# Editing an antibody against the ferric uptake regulator Fur

The target is Fur from Eubacteriales: MARKNFSEKREAIYSLIRNTKTHPSAEWVYQQLKDKYPNISLGTVYRNMAMFVEQGLIVSIGTVNGRERFDADTSLHAHFICDECEAVIDLDYLPYDRELDDSVALNTGHSVKNHSVFFHGKCRRCVEKSFI

The starting binder is an antibody Fv: VH: QVQLVQSGAEVKKPGSSVKVSCKASGGNFSDYDYSWVRQAPGQGLEWMGGIYLDEGATNYAQKFQGRVTITADESTSTAYMELSSLRSEDTAVYYCARGEYISIYSQYFDVWGQGTMVTVSS VL: QSVLTQPPSVSGAPGQRVTISCTGGNSNIGAGSLLHWYQQLPGAAPKLLIYGGNKRPSGVPDRFSGSQSGTSASLAITGLQADDEADYYCQSWNYLSLLVFFGGGTQLTVL

Structure prediction before any mutation:
């Protein structure tokens, strides 16, 4: 009965990423799945997530403290990265600024596909914790 | 500490098969992937294929497709590589190596077996 | 098609710095793929030396360093010692095809 649960594990990996707003790492996904799938390997998680990136189901949003973070919302939107707690927070109120792409193309002659926006600092929760 | 201990040297005739074992100790065998890499005398490292234990899947280099079979026995924590239709060019040291990941894009080999010399002579 | 290219040999005197290059093709290795390095002493199995382009496993001295830009990587060895005389291999993994590639190897001679 060797490979009975492979497609089930793939679905579980995707469901975890889609259903969390924390922009998880592959390692977090692995740790969440160990209880239900004690035999699951990091390699299985990594290979399935690489496939999801290739298929456009998730996107990499970059590295936070040495770990790549992922988002199942593949739309172009901004993120805030907390330098203290490492949270990655959606900034849904900020619209994508296509005029910035156009300005770069006009002034440089480059063919601009898109841009990403990342803000760094101390998130609201961490600001509140620093008041003693 | 993880160790990979391979079976002993073998002398084979052309046209026969060889099966080399690789026993893992000191770790969770089923949590990792295992590859076989060979080295002919005076030559470089040549990846032959690997097994992804969680999935039970194998992948082989094109050069060895159809001649190599990689298997594993989880109850004994042992990976196996069988190479059939041996030729003199298959004389080499055969290594097993444990696959580890640093990211979704990158696998490396953190632990290597001691190697198994296979000599094919007519 | 991606082939990892290394110089066949390099040499240096004790105490000096040497570098070993590893260059691959861009499309078959994939974006974000990292190159890893192995040292093989005479008569021994390969041993992991550098992983993830620039990381050292425990027990590897800091005079070994790696760097990577795209599909090109470099291994640097400073303070060269006679015991560094070995073969050095770079390695990649294509996450789409699941194929592993080794460079042809570089023989380091310590003069």
């Amino acid at each position: 009965m060797a490979r009975k649960n492979f497609s089930e594990k793939r679905e579980a990996i995707y469901s975890l990423i889609r259903n969390t707003k924390t922009h998880p790492s592959a390692e977090w996904v692995y740790q969440q799945l160990k209880d239900k799938y004690p035999n699951i390997s990091l390699g299985t998680v990594y290979r399935n997530m690489a496939m999801f990136v290739e298929q456009g189901l998730i996107v990499s949003i970059g590295t936070v403290n040495g770990r790549e973070r992922f988002d199942a919302d593949t739309s172009l939107h901004a993120h805030f990265i907390c330098d203290e707690c490492e949270a990655v927070i959606d900034l849904d109120y900020l619209p994508y600024d296509r005029e910035l792409d156009d300005s770069v193309a006009l002034n440089t002659g480059h063919s601009v596909k898109n841009h990403s926006v990342f803000f760094h600092g101390k998130c609201r929760r961490c600001v509140e914790k620093s008041f003693i | 500490q993880v160790q990979l201990v391979q079976s002993g040297a073998e002398v084979k005739k052309p046209g026969s098969s060889v099966k080399v074992s690789c026993k893992a100790s000191g770790g969770n065998f089923s949590d990792y992937d295992y590859s076989w890499v060979r080295q002919a005398p005076g030559q470089g490292l040549e990846w032959m294929g690997g097994i992804y234990l969680d999935e039970g899947a194998t992948n082989y280099a094109q050069k060895f497709q159809g001649r190599v079979t990689i298997t594993a026995d989880e109850s004994t924590s042992t990976a196996y590589m069988e190479l059939s239709s041996l030729r003199s060019e298959d004389t080499a040291v055969y290594y097993c190596a444990r696959g580890e990941y640093i990211s979704i894009y990158s696998q490396y080999f953190d632990v290597w077996g001691q190697g198994t010399m296979v000599t094919v002579s007519s | 098609q991606s082939v990892l290219t290394q110089p066949p040999s390099v040499s240096g005197a004790p105490g000096q710095r040497v570098t070993i290059s590893c260059t691959g093709g861009n499309s078959n290795i994939g974006a974000g793929s990292l190159l890893h390095w192995y040292q093989q002493l005479p008569g021994a199995a390969p041993k992991l030396l550098i992983y993830g382009g620039n990381k050292r496993p425990s027990g590897v001295p800091d005079r070994f360093s790696g760097s990577q830009s795209g599909t090109s990587a470099s291994l640097a060895i400073t303070g060269l010692q006679a015991d560094d005389e070995a073969d050095y291999y770079c390695q990649s993994w294509n996450y789409l095809s699941l194929l592993v590639f080794f460079g042809g190897g570089t023989q380091l001679t310590v003069l």

Numbering runs sequentially along each chain, and binder residues are labelled heavy or light. All structures and binding outcomes here are computed, with nothing measured.

The site centres on a Fur helix spanning Leu42 to Glu54, with the preceding loop and strand residues Glu68 and Phe70 nearby. Initially, Fur Arg47 forms salt bridges with heavy Asp33 and Glu55, while Fur Tyr46, Met49, Ala50 and Phe70 offer a largely nonpolar patch.

## Round 1: heavy Asp31 to Gly, heavy Ser103 to Asp

Heavy Asp31 forms a salt bridge with Fur Lys34, and heavy Ser103 grazes Fur Tyr46. What is the net effect of these edits?

Result: A large predicted gain in binding, making this the current lead.

Heavy Gly31 gives up the bridge and brushes Fur Ser41, while heavy Asp103 still only grazes Fur Tyr46. These contacts do not explain the gain.

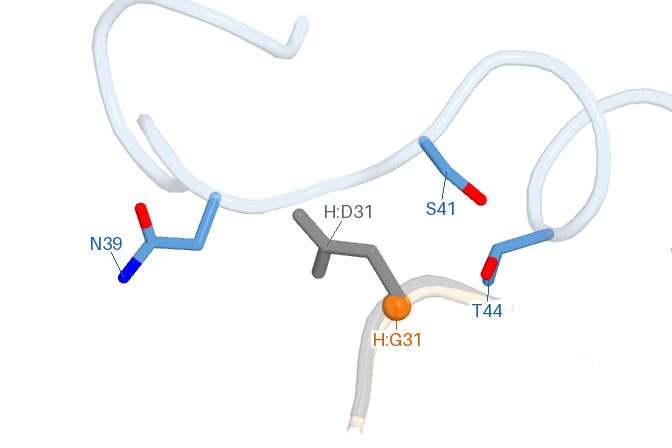
Heavy Asp31 to Gly near Fur Asn39, Ser41 and Thr44, with the old binder overlaid on the new pose (old side chain gray, new orange, target blue). In every panel, a dashed line is a polar contact in that particular model; the description keeps to bonds found in a majority of the models.

## Round 2: heavy Tyr101 to Met, light Leu96 to Phe

Heavy Tyr101 lies against Fur Gly43, Tyr46 and Arg47, and light Leu96 against Fur Glu54. Do these edits improve binding?

Result: No, predicted binding is far worse, and the current lead stays.

The variant cannot be placed reliably. Flexible methionine may cover the helix less well than a flat ring, or phenylalanine may crowd Fur Glu54.

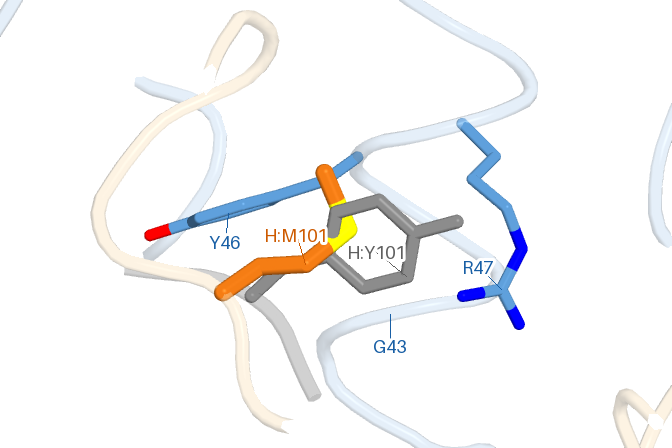
Heavy Tyr101 to Met beside Fur Gly43, Tyr46 and Arg47.

## Round 3: heavy Ile104 to Val, light Leu98 to Val

Heavy Ile104 sits on the nonpolar patch, and light Leu98 just reaches Fur Arg47. With valine at both, is binding up, down or flat?

Result: Sharply down in the prediction, so neither edit is kept.

No dependable pose emerges. Each side chain loses a carbon, which may leave the patch or the arginine less snugly covered.

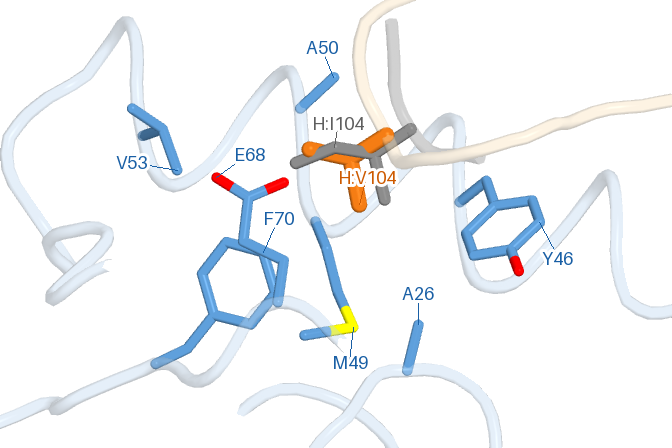
Heavy Ile104 to Val among Fur Tyr46, Met49, Ala50 and Phe70.

## Round 4: heavy Glu55 to Tyr, heavy Glu100 to His

Heavy Glu55 pairs with Fur Arg47 and rests on Fur Phe6, whereas heavy Glu100 has no lasting target contact. What do these edits do to binding?

Result: They are predicted to impair it greatly, and both are dropped.

The binding geometry becomes uncertain. Tyrosine cannot form the salt bridge, a plausible cause, though the histidine could also disturb its loop.

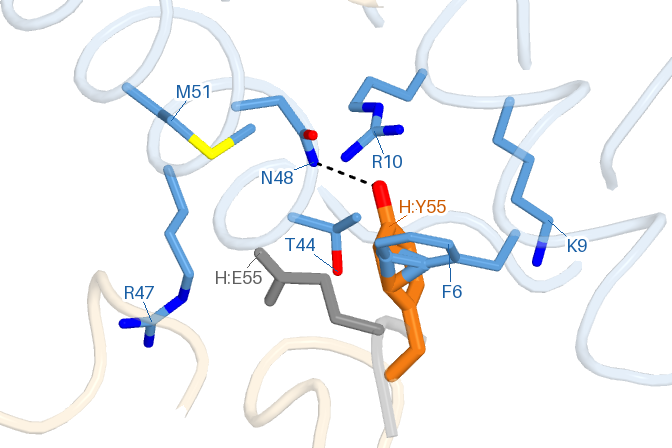
Heavy Glu55 to Tyr near Fur Phe6, Thr44 and Arg47.

## Round 5: heavy Tyr101 to Phe, light Gly30 to Pro

Heavy Tyr101 covers Fur Gly43, Tyr46 and Arg47, while light Gly30 makes no consistent contact. Do these edits weaken binding?

Result: No, they strengthen predicted binding, and both enter the current lead.

Heavy Phe101 now covers Fur Leu42, Gly43 and Tyr46, and heavy Asp54 shifts its packing from Fur Thr44 to Ser41. The ring may settle better without its hydroxyl, or light Pro30, still off the target, may stiffen its loop.

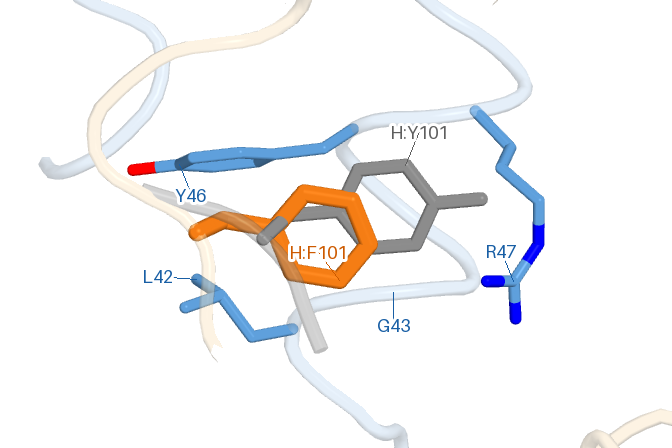
Heavy Tyr101 to Phe with Fur Leu42, Gly43, Tyr46 and Arg47.

## Round 6: heavy Ile104 to Glu, light Tyr95 to Ala

Heavy Ile104 occupies the nonpolar patch, and light Tyr95 leans on Fur Ala50. Is this variant a poorer binder than the current lead?

Result: Yes, it is predicted to be far poorer and is set aside.

Its placement is unresolved. Burying a charge against nonpolar residues is probably costly, and alanine also removes a ring's worth of packing surface.

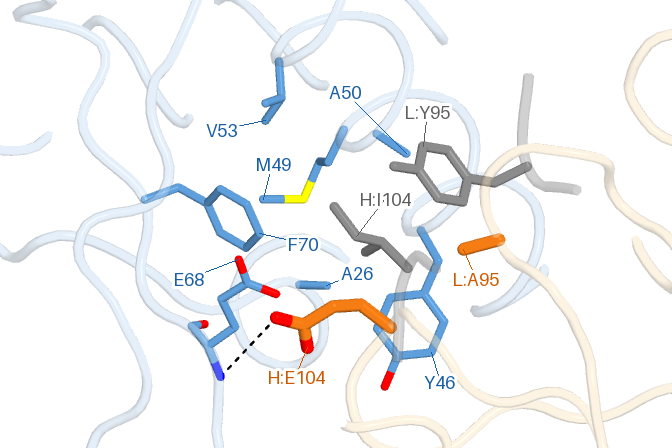
Heavy Ile104 to Glu and light Tyr95 to Ala near Fur Tyr46, Met49, Ala50 and Phe70.

## Round 7: heavy Tyr52 to Phe, heavy Glu55 to Val

Heavy Tyr52 presses against Fur Arg47. Heavy Glu55 bridges to that arginine and touches Fur Phe6 and Thr44. What is the net effect here?

Result: A large loss in computed binding, so the current lead stands.

There is no trustworthy pose to inspect. Losing the charge partner of Fur Arg47 is again a likely cause, although the missing tyrosine hydroxyl may contribute.

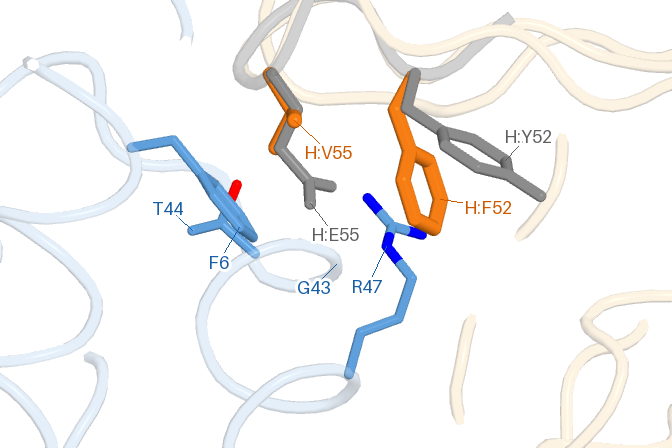
Heavy Glu55 to Val and Tyr52 to Phe, overlaid on the earlier pose, near Fur Phe6, Thr44 and Arg47.

## Round 8: heavy Asp103 to Thr, light Tyr95 to Phe

Heavy Asp103 skims Fur Tyr46, and light Tyr95 rests on Fur Ala50. Does this pair make the antibody bind better?

Result: No, it is predicted to bind much worse, and neither edit stays.

Heavy Thr103 still skims Fur Tyr46, but light Phe95 scarcely reaches Fur Ala50. Looser packing, the lost charge or both could be responsible.

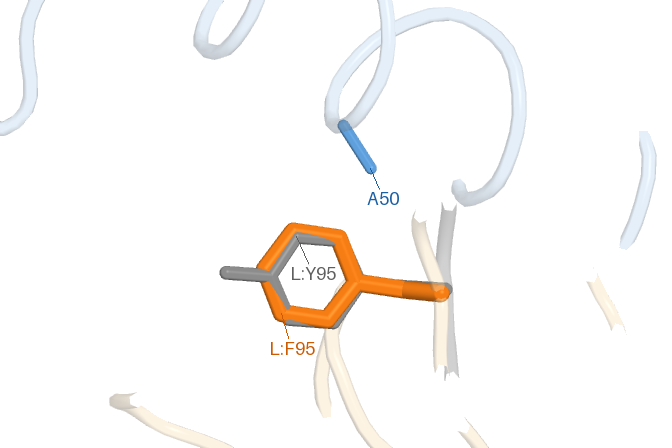
Light Tyr95 to Phe beside Fur Ala50.

## Round 9: heavy Asp103 to Thr, heavy Phe109 to Leu

Heavy Asp103 has its glancing contact with Fur Tyr46, and heavy Phe109 has no stable contact. Up, down or flat?

Result: Predicted binding goes down, and the current lead is retained.

The contacts are essentially unchanged and offer no explanation. Threonine at heavy 103 now appears in two losses, which casts suspicion on it without isolating it.

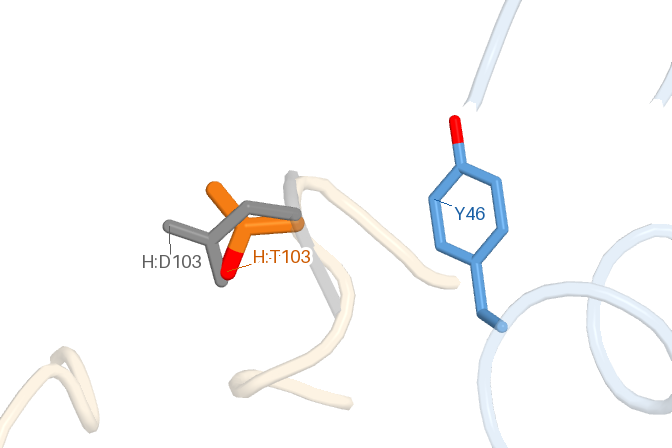
Heavy Asp103 to Thr beside Fur Tyr46.

## Round 10: heavy Glu55 to Leu, light Tyr95 to Phe

Heavy Glu55 meets Fur Phe6, Thr44 and Arg47, while light Tyr95 meets Fur Ala50. What happens when both become nonpolar?

Result: Modelled binding is severely impaired, and the edits are discarded.

No convincing pose is found. Leucine approximates glutamate's size without its charge, suggesting that bulk cannot replace the salt bridge, though light Phe95 also features in an earlier loss.

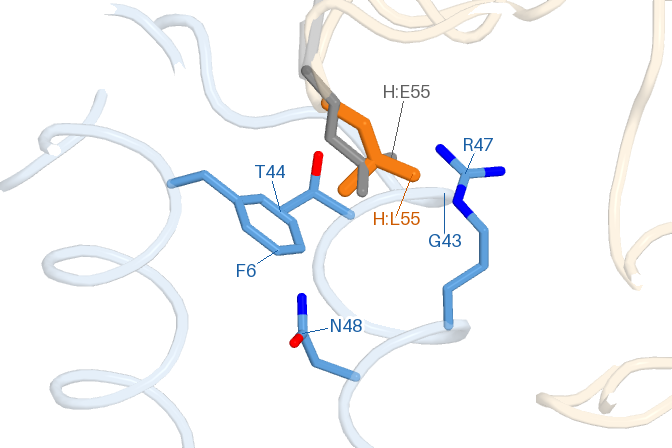
Heavy Glu55 to Leu, overlaid on the earlier pose, near Fur Phe6, Thr44 and Arg47.

## Round 11: heavy Leu53 to Pro, light Trp93 to Tyr

Heavy Leu53 has no regular contact with Fur, and light Trp93 lies against Fur Arg47. Do these edits weaken binding?

Result: No, computed binding strengthens, and this becomes the current lead.

Light Tyr93 only brushes Fur Arg47 and heavy Pro53 gains no contact, so the benefit is unexplained. Proline might steady the loop carrying heavy Tyr52, Asp54 and Glu55.

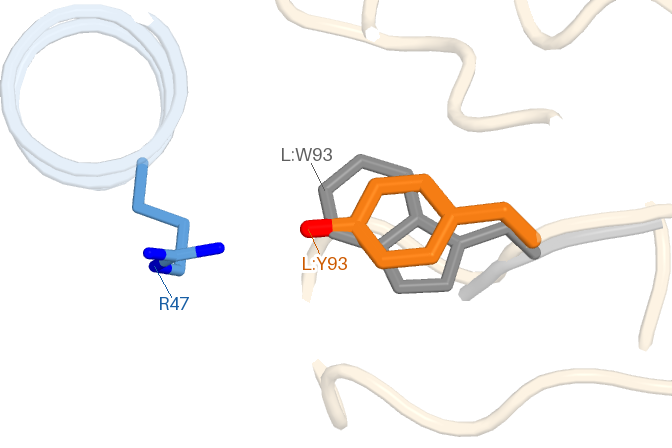
Light Trp93 to Tyr beside Fur Arg47.

## Round 12: heavy Gln107 to Tyr, light Tyr95 to Asp

Heavy Gln107 grazes Fur Arg47, and light Tyr95 covers Fur Ala50. Is this variant poorer than the current lead?

Result: Yes, it is a poorer predicted binder and is not kept.

Both new residues preserve those contacts, and heavy Phe101 adds packing against Fur Arg47. Charged aspartate may simply be a worse neighbour for the methyl group of Fur Ala50.

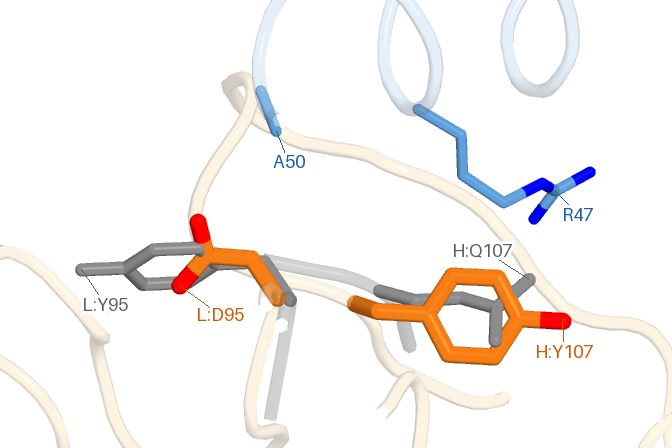
Light Tyr95 to Asp and heavy Gln107 to Tyr with Fur Arg47 and Ala50.

## Round 13: heavy Asp33 to Phe, heavy Asp103 to Gly

Heavy Asp33 forms a salt bridge with Fur Arg47, and heavy Asp103 skims Fur Tyr46. What is the net effect of replacing both acids?

Result: A large predicted loss, leaving the current lead in place.

Heavy Gly103 still skims Fur Tyr46, but heavy Phe33 makes no lasting contact. Heavy Asp54 also loses its salt bridge to Fur Lys9, plus its packing and backbone hydrogen bond at Fur Ser41. Removing one anchor may loosen its neighbours.

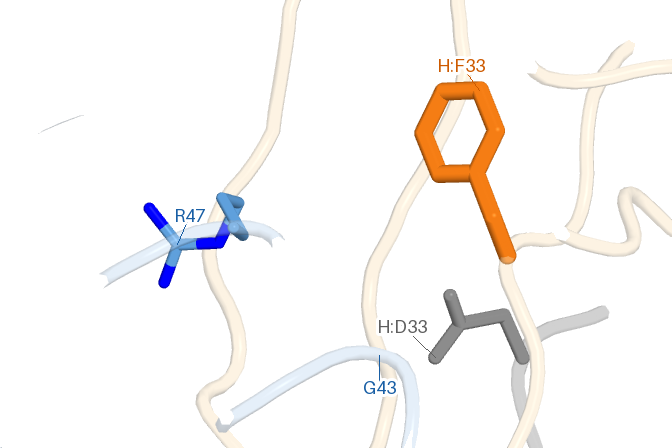
Heavy Asp33 to Phe near Fur Gly43 and Arg47.

## Round 14: heavy Phe101 to Leu, heavy Asp103 to Met

Heavy Phe101 lies across Fur Leu42, Gly43 and Tyr46, and heavy Asp103 just reaches that tyrosine. Do these edits improve binding?

Result: No, expected binding is far worse, and both are rejected.

The complex cannot be modelled with confidence. As in round 2, losing the flat ring at heavy 101 may matter, but the accompanying edit could too.

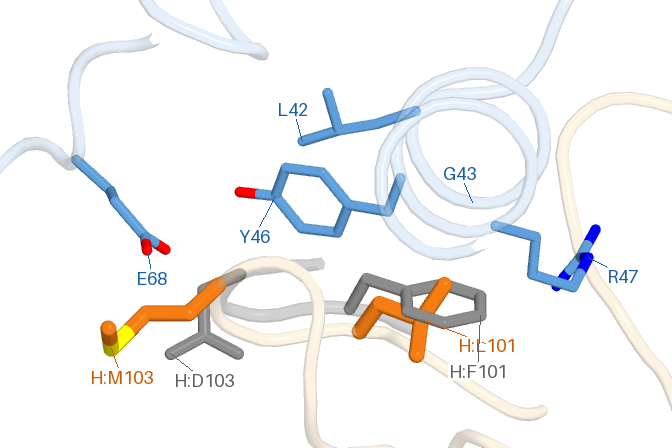
Heavy Phe101 to Leu and Asp103 to Met near Fur Leu42, Gly43, Tyr46 and Glu68.

## Round 15: heavy Asn28 to Leu, heavy Asp103 to Trp

Heavy Asn28 brushes Fur Asn39, as heavy Asp103 does Fur Tyr46. Is binding up, down or flat?

Result: Steeply down in the prediction, so neither edit carries forward.

No reliable pose results. Both edits put hydrophobic groups at the interface's margin, where polar ones may fit better, and tryptophan may also crowd the target.

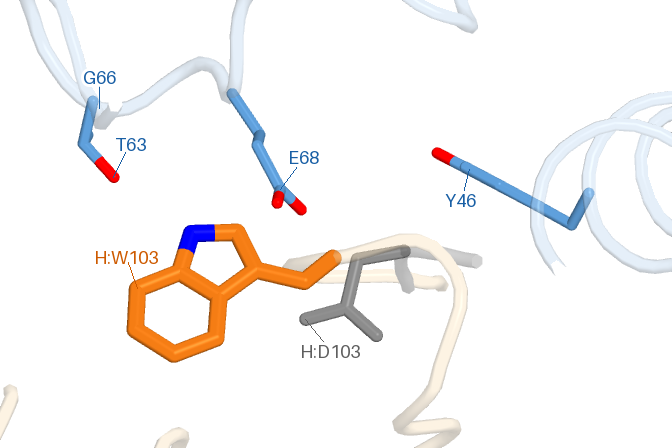
Heavy Asp103 to Trp near Fur Tyr46, Thr63, Gly66 and Glu68.

## The best design

The round 11 design is best overall, with far better predicted binding than the start: VH: QVQLVQSGAEVKKPGSSVKVSCKASGGNFSGYDYSWVRQAPGQGLEWMGGIYPDEGATNYAQKFQGRVTITADESTSTAYMELSSLRSEDTAVYYCARGEFIDIYSQYFDVWGQGTMVTVSS VL: QSVLTQPPSVSGAPGQRVTISCTGGNSNIPAGSLLHWYQQLPGAAPKLLIYGGNKRPSGVPDRFSGSQSGTSASLAITGLQADDEADYYCQSYNYLSLLVFFGGGTQLTVL

Its heavy chain carries Asp31 to Gly, Leu53 to Pro, Tyr101 to Phe and Ser103 to Asp. Its light chain carries Gly30 to Pro and Trp93 to Tyr.

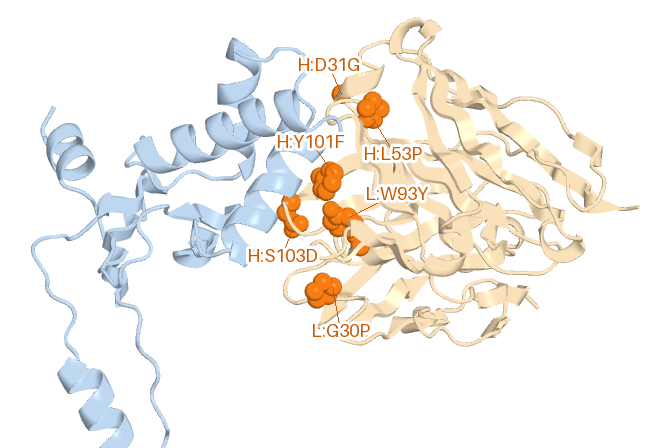
The final complex, with Fur pale blue, the binder pale orange and side chains that differ from the start as orange spheres.

## What Fur wants from a binder

Because edits come in pairs, lessons about single positions are inferences. The predictions favor acids at heavy 33 and 55 to pair with Fur Arg47, flanked by heavy Tyr52 and light Leu98. They also favor an aromatic ring at heavy 101 against the helix, isoleucine at heavy 104 on the nonpolar patch, and tyrosine at light 95 over Fur Ala50. Aspartate at heavy 103 appears preferred despite its slight contact.

In the final model, heavy Asp54 bridges to Fur Lys9 and hydrogen bonds to Fur Ser41 and Thr44, while heavy Tyr105 hydrogen bonds to Fur Glu68, though no round tests either position.

The predictions argue against removing the acidic partners of Fur Arg47, trading the heavy 101 ring for a flexible chain, and shortening or charging the side chain on the nonpolar patch.